Designing a minibinder for a bacterial MaoC-like domain-containing protein

Target sequence: MKIGDEIPAICKTITQEKINRYADASGDYNPIHVDPEFAKNTMFKGTIGHGMMTLAYISEMMTNWLGSGWIYGGNMEVTFFAPTRPELSYAIKGKVVDKKEEAGKKVVECEIWCEDQDGNKVVAGKTSGQLLT

Starting binder, 92 residues: FLRMLSVRANPRPLVPLEDDDDFDDLAVSVYKDDEGNIVIKFGGQTVTIPSSEKRASVVIDVTRNGRKVRLKIDVDRANNFITIEIDNFELR

A model of the two together, with the target as the first chain:
Amino acid sequence: MKIGDEIPAICKTITQEKINRYADASGDYNPIHVDPEFAKNTMFKGTIGHGMMTLAYISEMMTNWLGSGWIYGGNMEVTFFAPTRPELSYAIKGKVVDKKEEAGKKVVECEIWCEDQDGNKVVAGKTSGQLLT
Amino acid sequence: FLRMLSVRANPRPLVPLEDDDDFDDLAVSVYKDDEGNIVIKFGGQTVTIPSSEKRASVVIDVTRNGRKVRLKIDVDRANNFITIEIDNFELR
Repeated sequence: MKIGDEIPAICKTITQEKINRYADASGDYNPIHVDPEFAKNTMFKGTIGHGMMTLAYISEMMTNWLGSGWIYGGNMEVTFFAPTRPELSYAIKGKVVDKKEEAGKKVVECEIWCEDQDGNKVVAGKTSGQLLT
Repeated sequence: FLRMLSVRANPRPLVPLEDDDDFDDLAVSVYKDDEGNIVIKFGGQTVTIPSSEKRASVVIDVTRNGRKVRLKIDVDRANNFITIEIDNFELR
């Protein structure tokens, strides 16, 4: 693993069903996410995905790539730029930006982001995890 | 809009369910409501941080299926920054 290596990207189509399932898992039933009649009368003009749901996709990418080094030693730091919207597709991407040793452990640091089909960032930030050789 | 989220240890509960629900109910949600309050939902609990508070720290402990999980959230409105830490004490 080298600085500049790309993390294998994943593509997710956000559906209202998935948003509703995240509401069930999180307990977050804010009508902006789950009530189309309410949501269409907001500035978003429709339901939106949960911000934390997008972070779950980033976590999925990191789990696929780094496994236990992510799950037990992972850290994520992000900024939200836009909500996800139902029935649209998003790409979850990342790349290695640094490697260092902390307390005898190899740590990888990554840039990560979620972008829409036009390349506009929804979320961007950094992750770190333990490189388990 | 949220600028910052730090998630430590066991981020698996944040992964959405496609065709399977083998992930547990430790998902977290953090959002701003129409009044600018920060609302935190975790483990069946809801905590609201009023928009008047420029700095706040919240700790939520949940026991689920014999597992103890701690959610810690630090809010810094001046910097538009929220840190979220999830520690899993008994998942391992």

The site on this MaoC-like domain includes a strand around target residues M76 to F80, a helical surface bearing Y22, M52, A56 and Y57, and a loop at G27 and D28. The starting binder pairs its first strand with the target strand, lays a long loop across the helices, and meets D28 with its second and third strands. Every structure, gain, loss and tie described here is a computational estimate rather than a measurement. Each round makes substitutions in the working design, the best so far, and is compared with it.

Round 1. How would binding shift if the binder took on L17W?

Result: It would probably not shift, so L17 stays. This loop leucine has no steady target contact, while tryptophan reaches target Y22. The added aromatic contact brings no evident benefit.

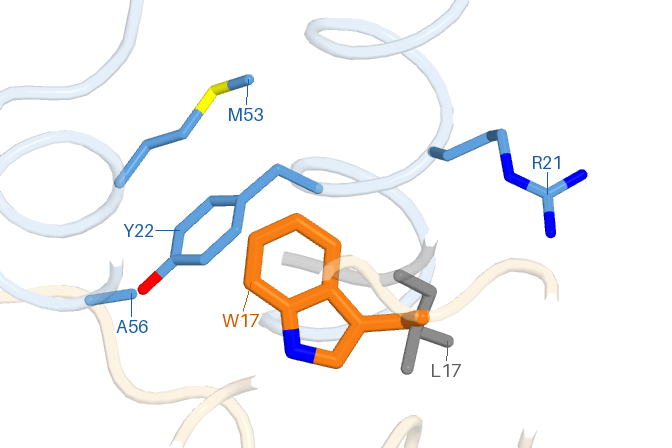
L17W near target R21, Y22, M53 and A56, with the old side chain gray, the new one orange and target residues blue. These views use one predicted model apiece and draw its polar contacts as dashes; a bond that most other predictions lack is treated as absent in the text.

Round 2. Is the K41V variant a gain or a loss for binding?

Result: A predicted gain, and it is kept. On the third strand, both lysine and valine rest against target G27 and D28. Valine favors strands and may steady this one. Elsewhere, binder M4 gains a backbone hydrogen bond with target F80 and contact with target F81, while the binder's own F81 meets target E77.

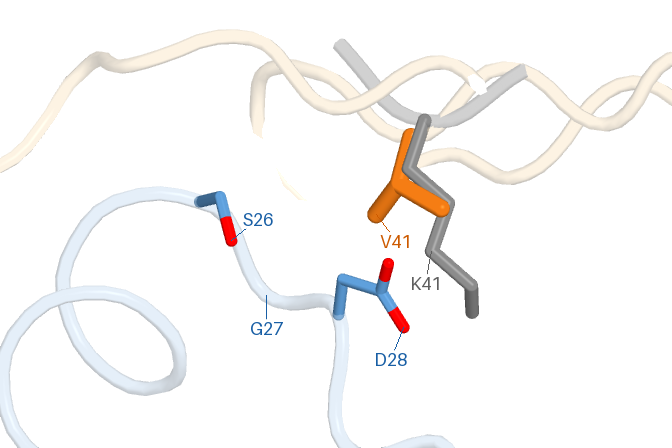
K41V beside target S26, G27 and D28.

Round 3. Is the variant with A27S and I84V an upgrade or a downgrade?

Result: A large predicted downgrade, and both are dropped. Binder A27 nestles against target Y22, A25 and S26, and binder I84, on the seventh strand, touches target M52. The variant cannot be placed reliably on the target. Added polarity at 27 or shorter reach at 84 could be responsible.

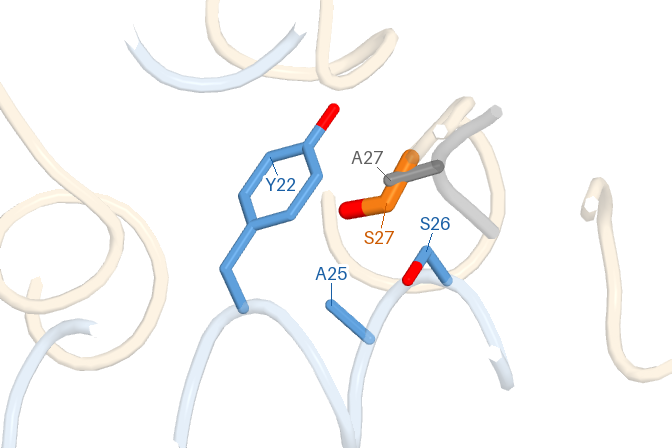
A27S laid onto the earlier pose, with target Y22, A25 and S26.

Round 4. Would you expect V7A, L14P, D25A and V41A to help the binder engage the target?

Result: No, they should greatly hinder engagement, and none is kept. Beforehand, binder V7 contacts target L55 and F80, binder L14 also meets L55, binder D25 grazes target A25, and binder V41 covers target G27 and D28. Afterward, no dependable arrangement emerges. Trimming several hydrophobic side chains is a plausible cause, though no single substitution can be blamed.

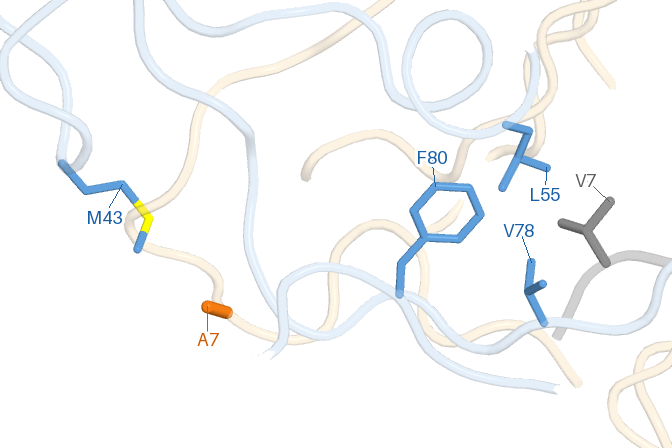
V7A laid onto the earlier pose, with target M43, L55, V78 and F80.

Round 5. Is the A9L variant a stronger binder?

Result: No, it is predicted to bind about as well, so A9 stays. This first-strand alanine shares a backbone hydrogen bond with target M76. Leucine lies against M76 instead, and binder L14 gains contact with target A56, in what seems an even trade.

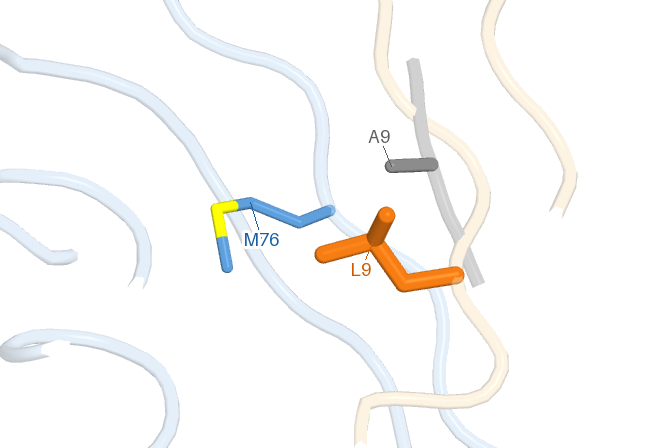
A9L beside target M76.

Round 6. How would binding shift with M4W and P11N?

Result: It would probably hold level, and neither is kept. Binder M4 bonds to the backbone of target F80 and touches target F81, whereas tryptophan only brushes target T79. Binder P11 contacts target W70, I71 and G74, and asparagine retains just W70. The contacts do not explain why these losses are tolerated.

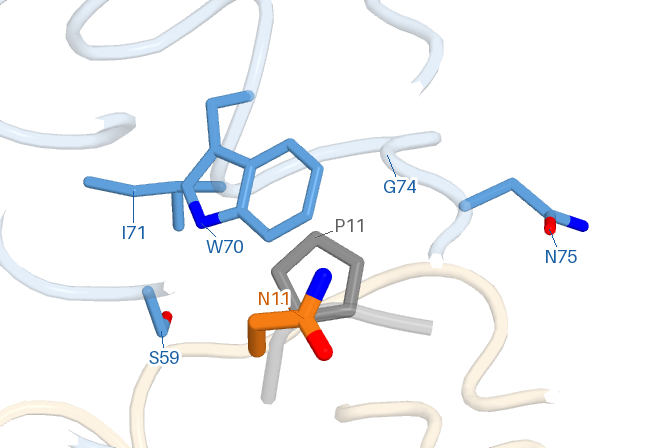
P11N among target S59, W70, I71, G74 and N75.

Round 7. Would you call L26P a gain or a loss for binding?

Result: A gain, by prediction, and it joins the working design. Either residue merely skims target A25, but elsewhere in the loop binder L14 gains target S59, binder L17 gains target Y22, and binder E18 forms a salt bridge with target K12. Proline restricts the backbone and may help position the loop.

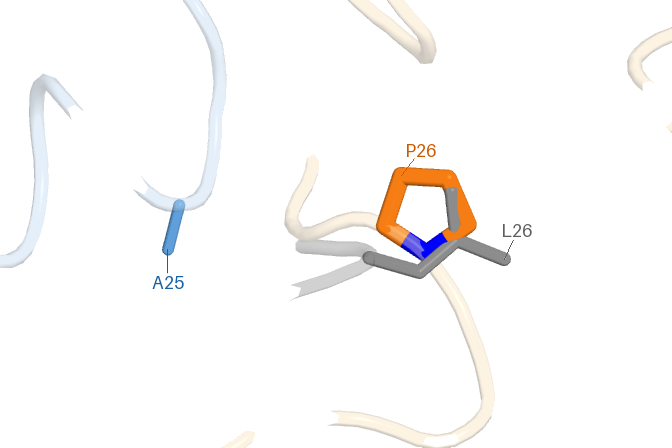
L26P beside target A25.

Round 8. For binding, is V15A an upgrade or a downgrade?

Result: A computed downgrade, so V15 stays. The loop valine lightly touches target Y22 and A56, while alanine has no steady partner. Binder L17 picks up target A56 and Y57, but binder F1 loses target F44 and P83, and binder M4 loses its bond to target F80. A small loop change appears to disturb distant contacts.

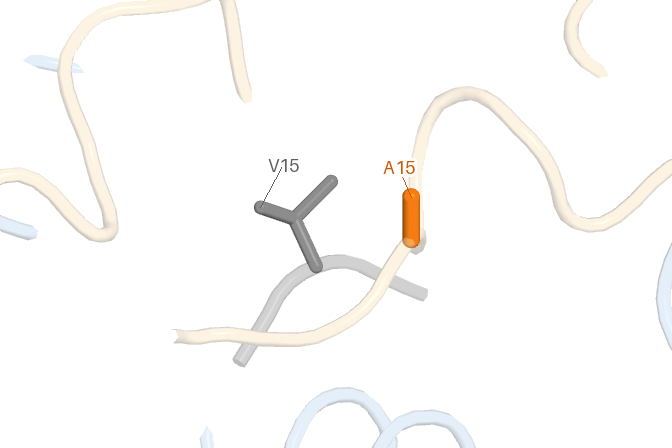
V15A, with the old binder laid onto the new pose and no target residue close enough to draw.

Round 9. Would you expect R8Q to help the binder engage?

Result: No, it should hinder engagement severely, and R8 stays. From the first strand, arginine lies against target N75 and forms a salt bridge with target E77. Glutamine is polar but uncharged, and the variant has no trustworthy bound position, suggesting that the charge pair matters.

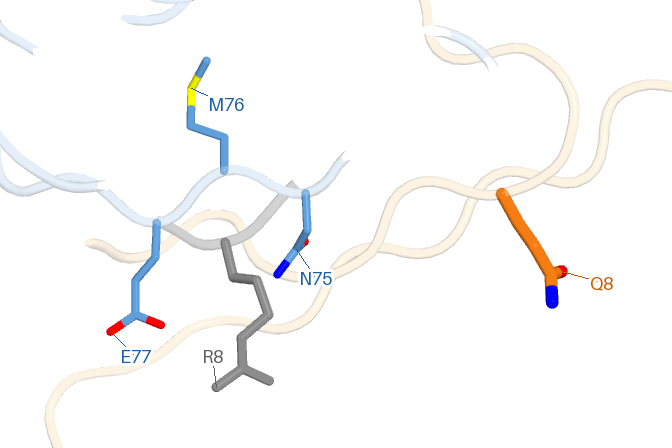
R8Q laid onto the earlier pose, with target N75, M76 and E77.

Round 10. Is the variant with D19F and Y31E a stronger binder?

Result: Yes, it is predicted to be stronger, and both are kept. Binder D19 has no steady contact, whereas phenylalanine meets target K18, R21 and Y22 and bonds to R21 through its backbone. On the second strand, binder Y31 rests on target D28; glutamate adds a hydrogen bond to target H33, despite D28's like charge nearby. Binder F1 gains target F81, while binder P16 and F23 lose target E60 and A25, respectively. Either substitution could carry the gain.

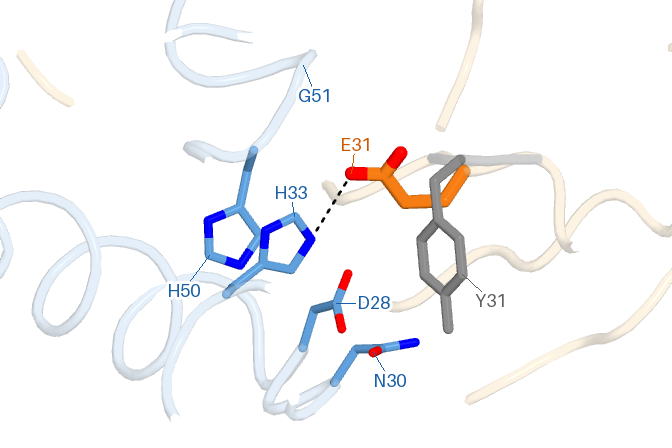
Y31E among target D28, N30, H33, H50 and G51.

Round 11. How would binding shift if the binder took on E31I?

Result: It would likely weaken sharply, so E31 stays. Isoleucine touches target N30 but cannot make glutamate's hydrogen bond to target H33, and binder F1 loses target F81. The polar interaction appears to be worth more than relief from the repulsion with target D28.

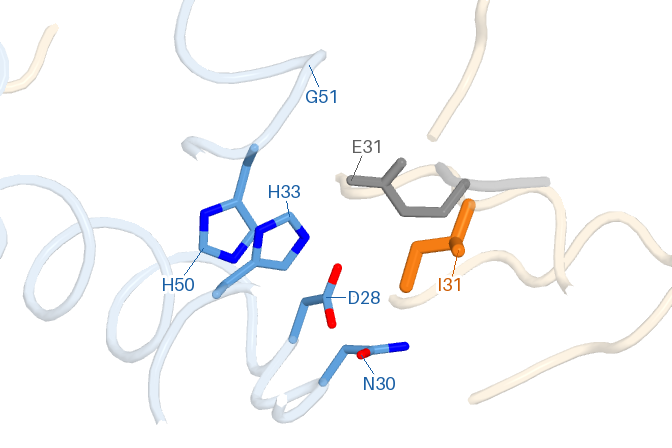
E31I among target D28, N30, H33, H50 and G51.

Round 12. In your view, is R8I a gain or a loss for binding?

Result: A large predicted loss, and it is dropped. Isoleucine makes a backbone hydrogen bond with target M76 but gives up the salt bridge to target E77. Along the strand, binder M4 loses target F81, and binder L5 and S6 lose hydrogen bonds to target F80 and T79. With polar and hydrophobic replacements both faring badly, arginine's charge and reach probably hold the strands in line.

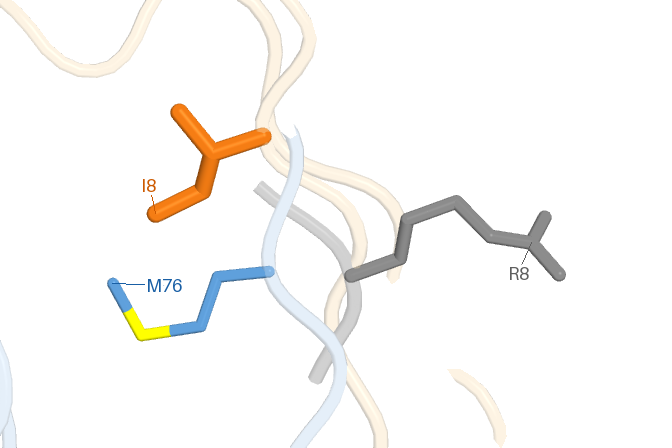
R8I beside target M76, with the old binder laid onto the new pose.

Round 13. Is the E18L variant an upgrade or a downgrade?

Result: A modelled downgrade, so E18 stays. The loop glutamate pairs with target K12 while sitting near the like-charged target E60. Leucine rests on E60 but forfeits the salt bridge, and binder F1 loses target F81. Pairing with K12 seems to outweigh the nearby repulsion.

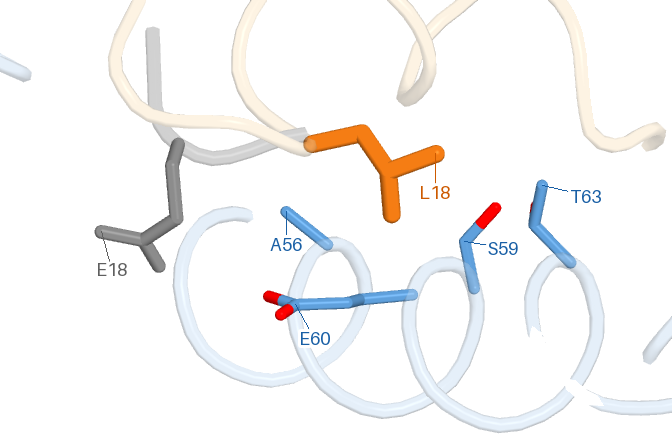
E18L near target A56, S59, E60 and T63, with the old binder laid onto the new pose.

Round 14. Would you expect S6T to help the binder engage the target?

Result: Yes, it should help, and it is kept. Threonine preserves serine's hydrogen bond to target T79 and adds contact with target E77. Its extra methyl group and its preference for strands may both suit this first-strand position.

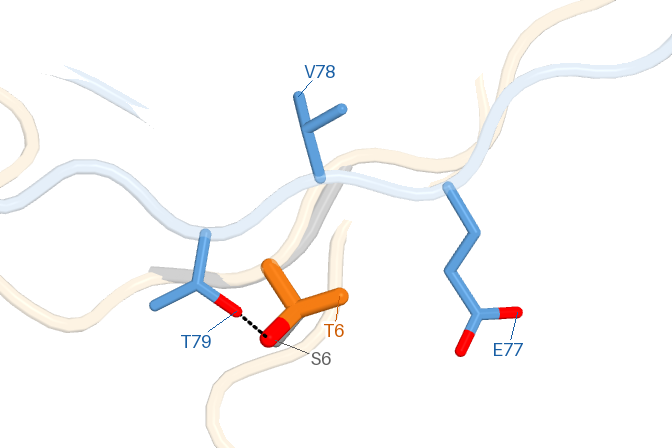
S6T beside target E77, V78 and T79.

Round 15. Is the variant with R8F, L14M, S29M and G43N a stronger binder?

Result: No, it is predicted to be far weaker, and all are dropped. In the working design, R8 pairs with target E77, L14 contacts target L55, S59 and M76, binder S29 hydrogen-bonds to target D28, and binder G43 grazes target S26. The variant finds no reliable placement. Losing arginine could suffice, given rounds 9 and 12, so the other substitutions cannot be judged.

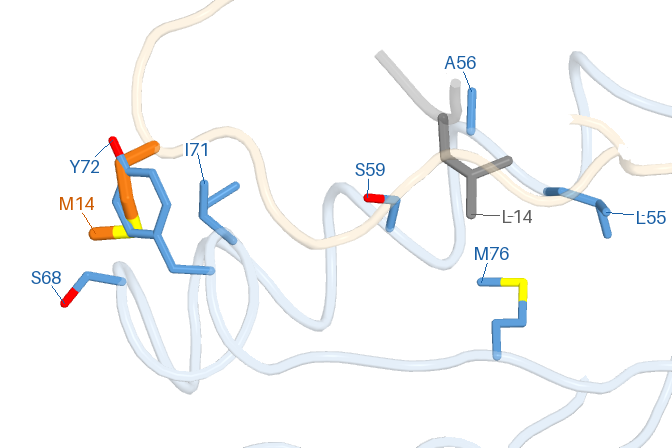
L14M laid onto the earlier pose, with target residues including L55, A56, S59 and M76.

Round 16. How would binding shift with L17P?

Result: It would probably stay much the same, so L17 remains. Leucine touches target Y22, while proline meets target R21, Y22, M53 and Y57 and bonds to R21 through its backbone. Binder P16 also gains target A56 and Y57. As with tryptophan here, more contact does not translate into better predicted binding.

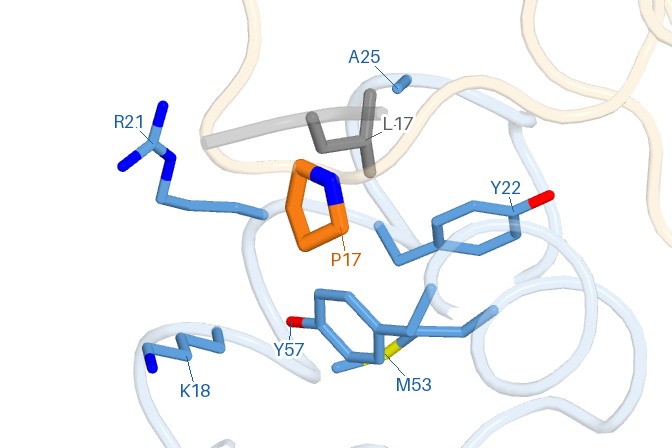
L17P among target K18, R21, Y22, A25, M53 and Y57.

Round 17. Are L5F, R12L, E18P and V28P together a gain or a loss for binding?

Result: A predicted gain, and all are kept. Binder positions 5 and 28 retain their backbone hydrogen bonds to target F80 and Y22. Binder L12 reaches target I71, where arginine has no steady contact. Binder P18 gives up glutamate's salt bridges to target K12 and K18, but binder D21 takes over K12, also near target E60, which may explain the contrast with E18L. Binder F1 trades target F44 for F80, and binder L17 loses target Y22. The credit cannot be assigned to one substitution.

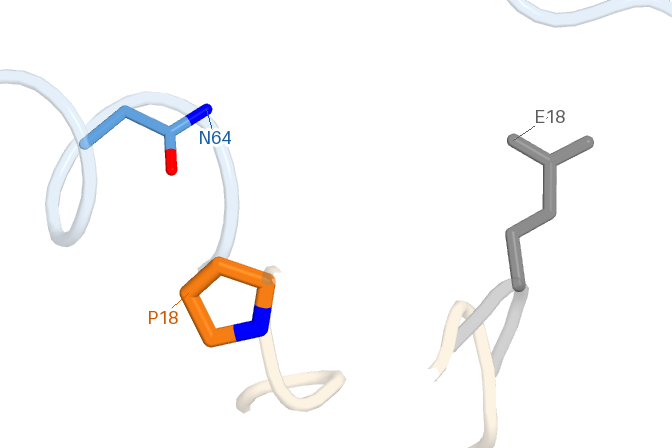
E18P near target N64, with the old binder laid onto the new pose.

The best design is that of round 17, which is predicted to bind far better than the start and has a confidently modelled interface. It carries L5F, S6T, R12L, E18P, D19F, L26P, V28P, Y31E and K41V.

Final sequence: FLRMFTVRANPLPLVPLPFDDDFDDPAPSVEKDDEGNIVIVFGGQTVTIPSSEKRASVVIDVTRNGRKVRLKIDVDRANNFITIEIDNFELR

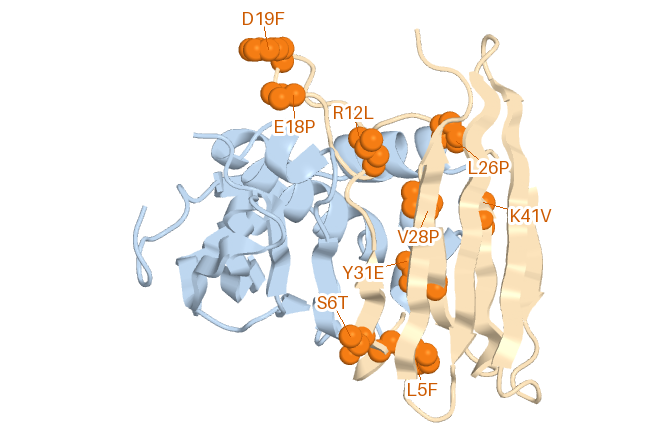
The final complex, with the target pale blue, the binder pale orange and side chains that differ from the start as orange spheres.

What does this target want from a binder? The predictions favor a strand, binder positions 4 to 9, whose backbone pairs with target M76, V78 and F80. On it they favor threonine at 6 for target T79 and, above all, arginine at 8 for target E77. At the target's D28 loop, they prefer valine to lysine at binder 41, and glutamate to isoleucine at binder 31, which hydrogen-bonds to target H33 or, in the final model, the backbone of target G51.

In the binder's long loop, they favor valine over alanine at 15, proline at 26, and an acidic residue within reach of target K12. Hydrophobic binder residues V7, L14, F23, A27 and I84 cover the helical surface, though none is tested alone. Binder positions 9 and 17 tolerate the changes tried without benefit. The predictions argue against replacing R8, swapping a bonded glutamate for leucine or isoleucine, or altering several hydrophobic contacts at once as in rounds 3 and 4.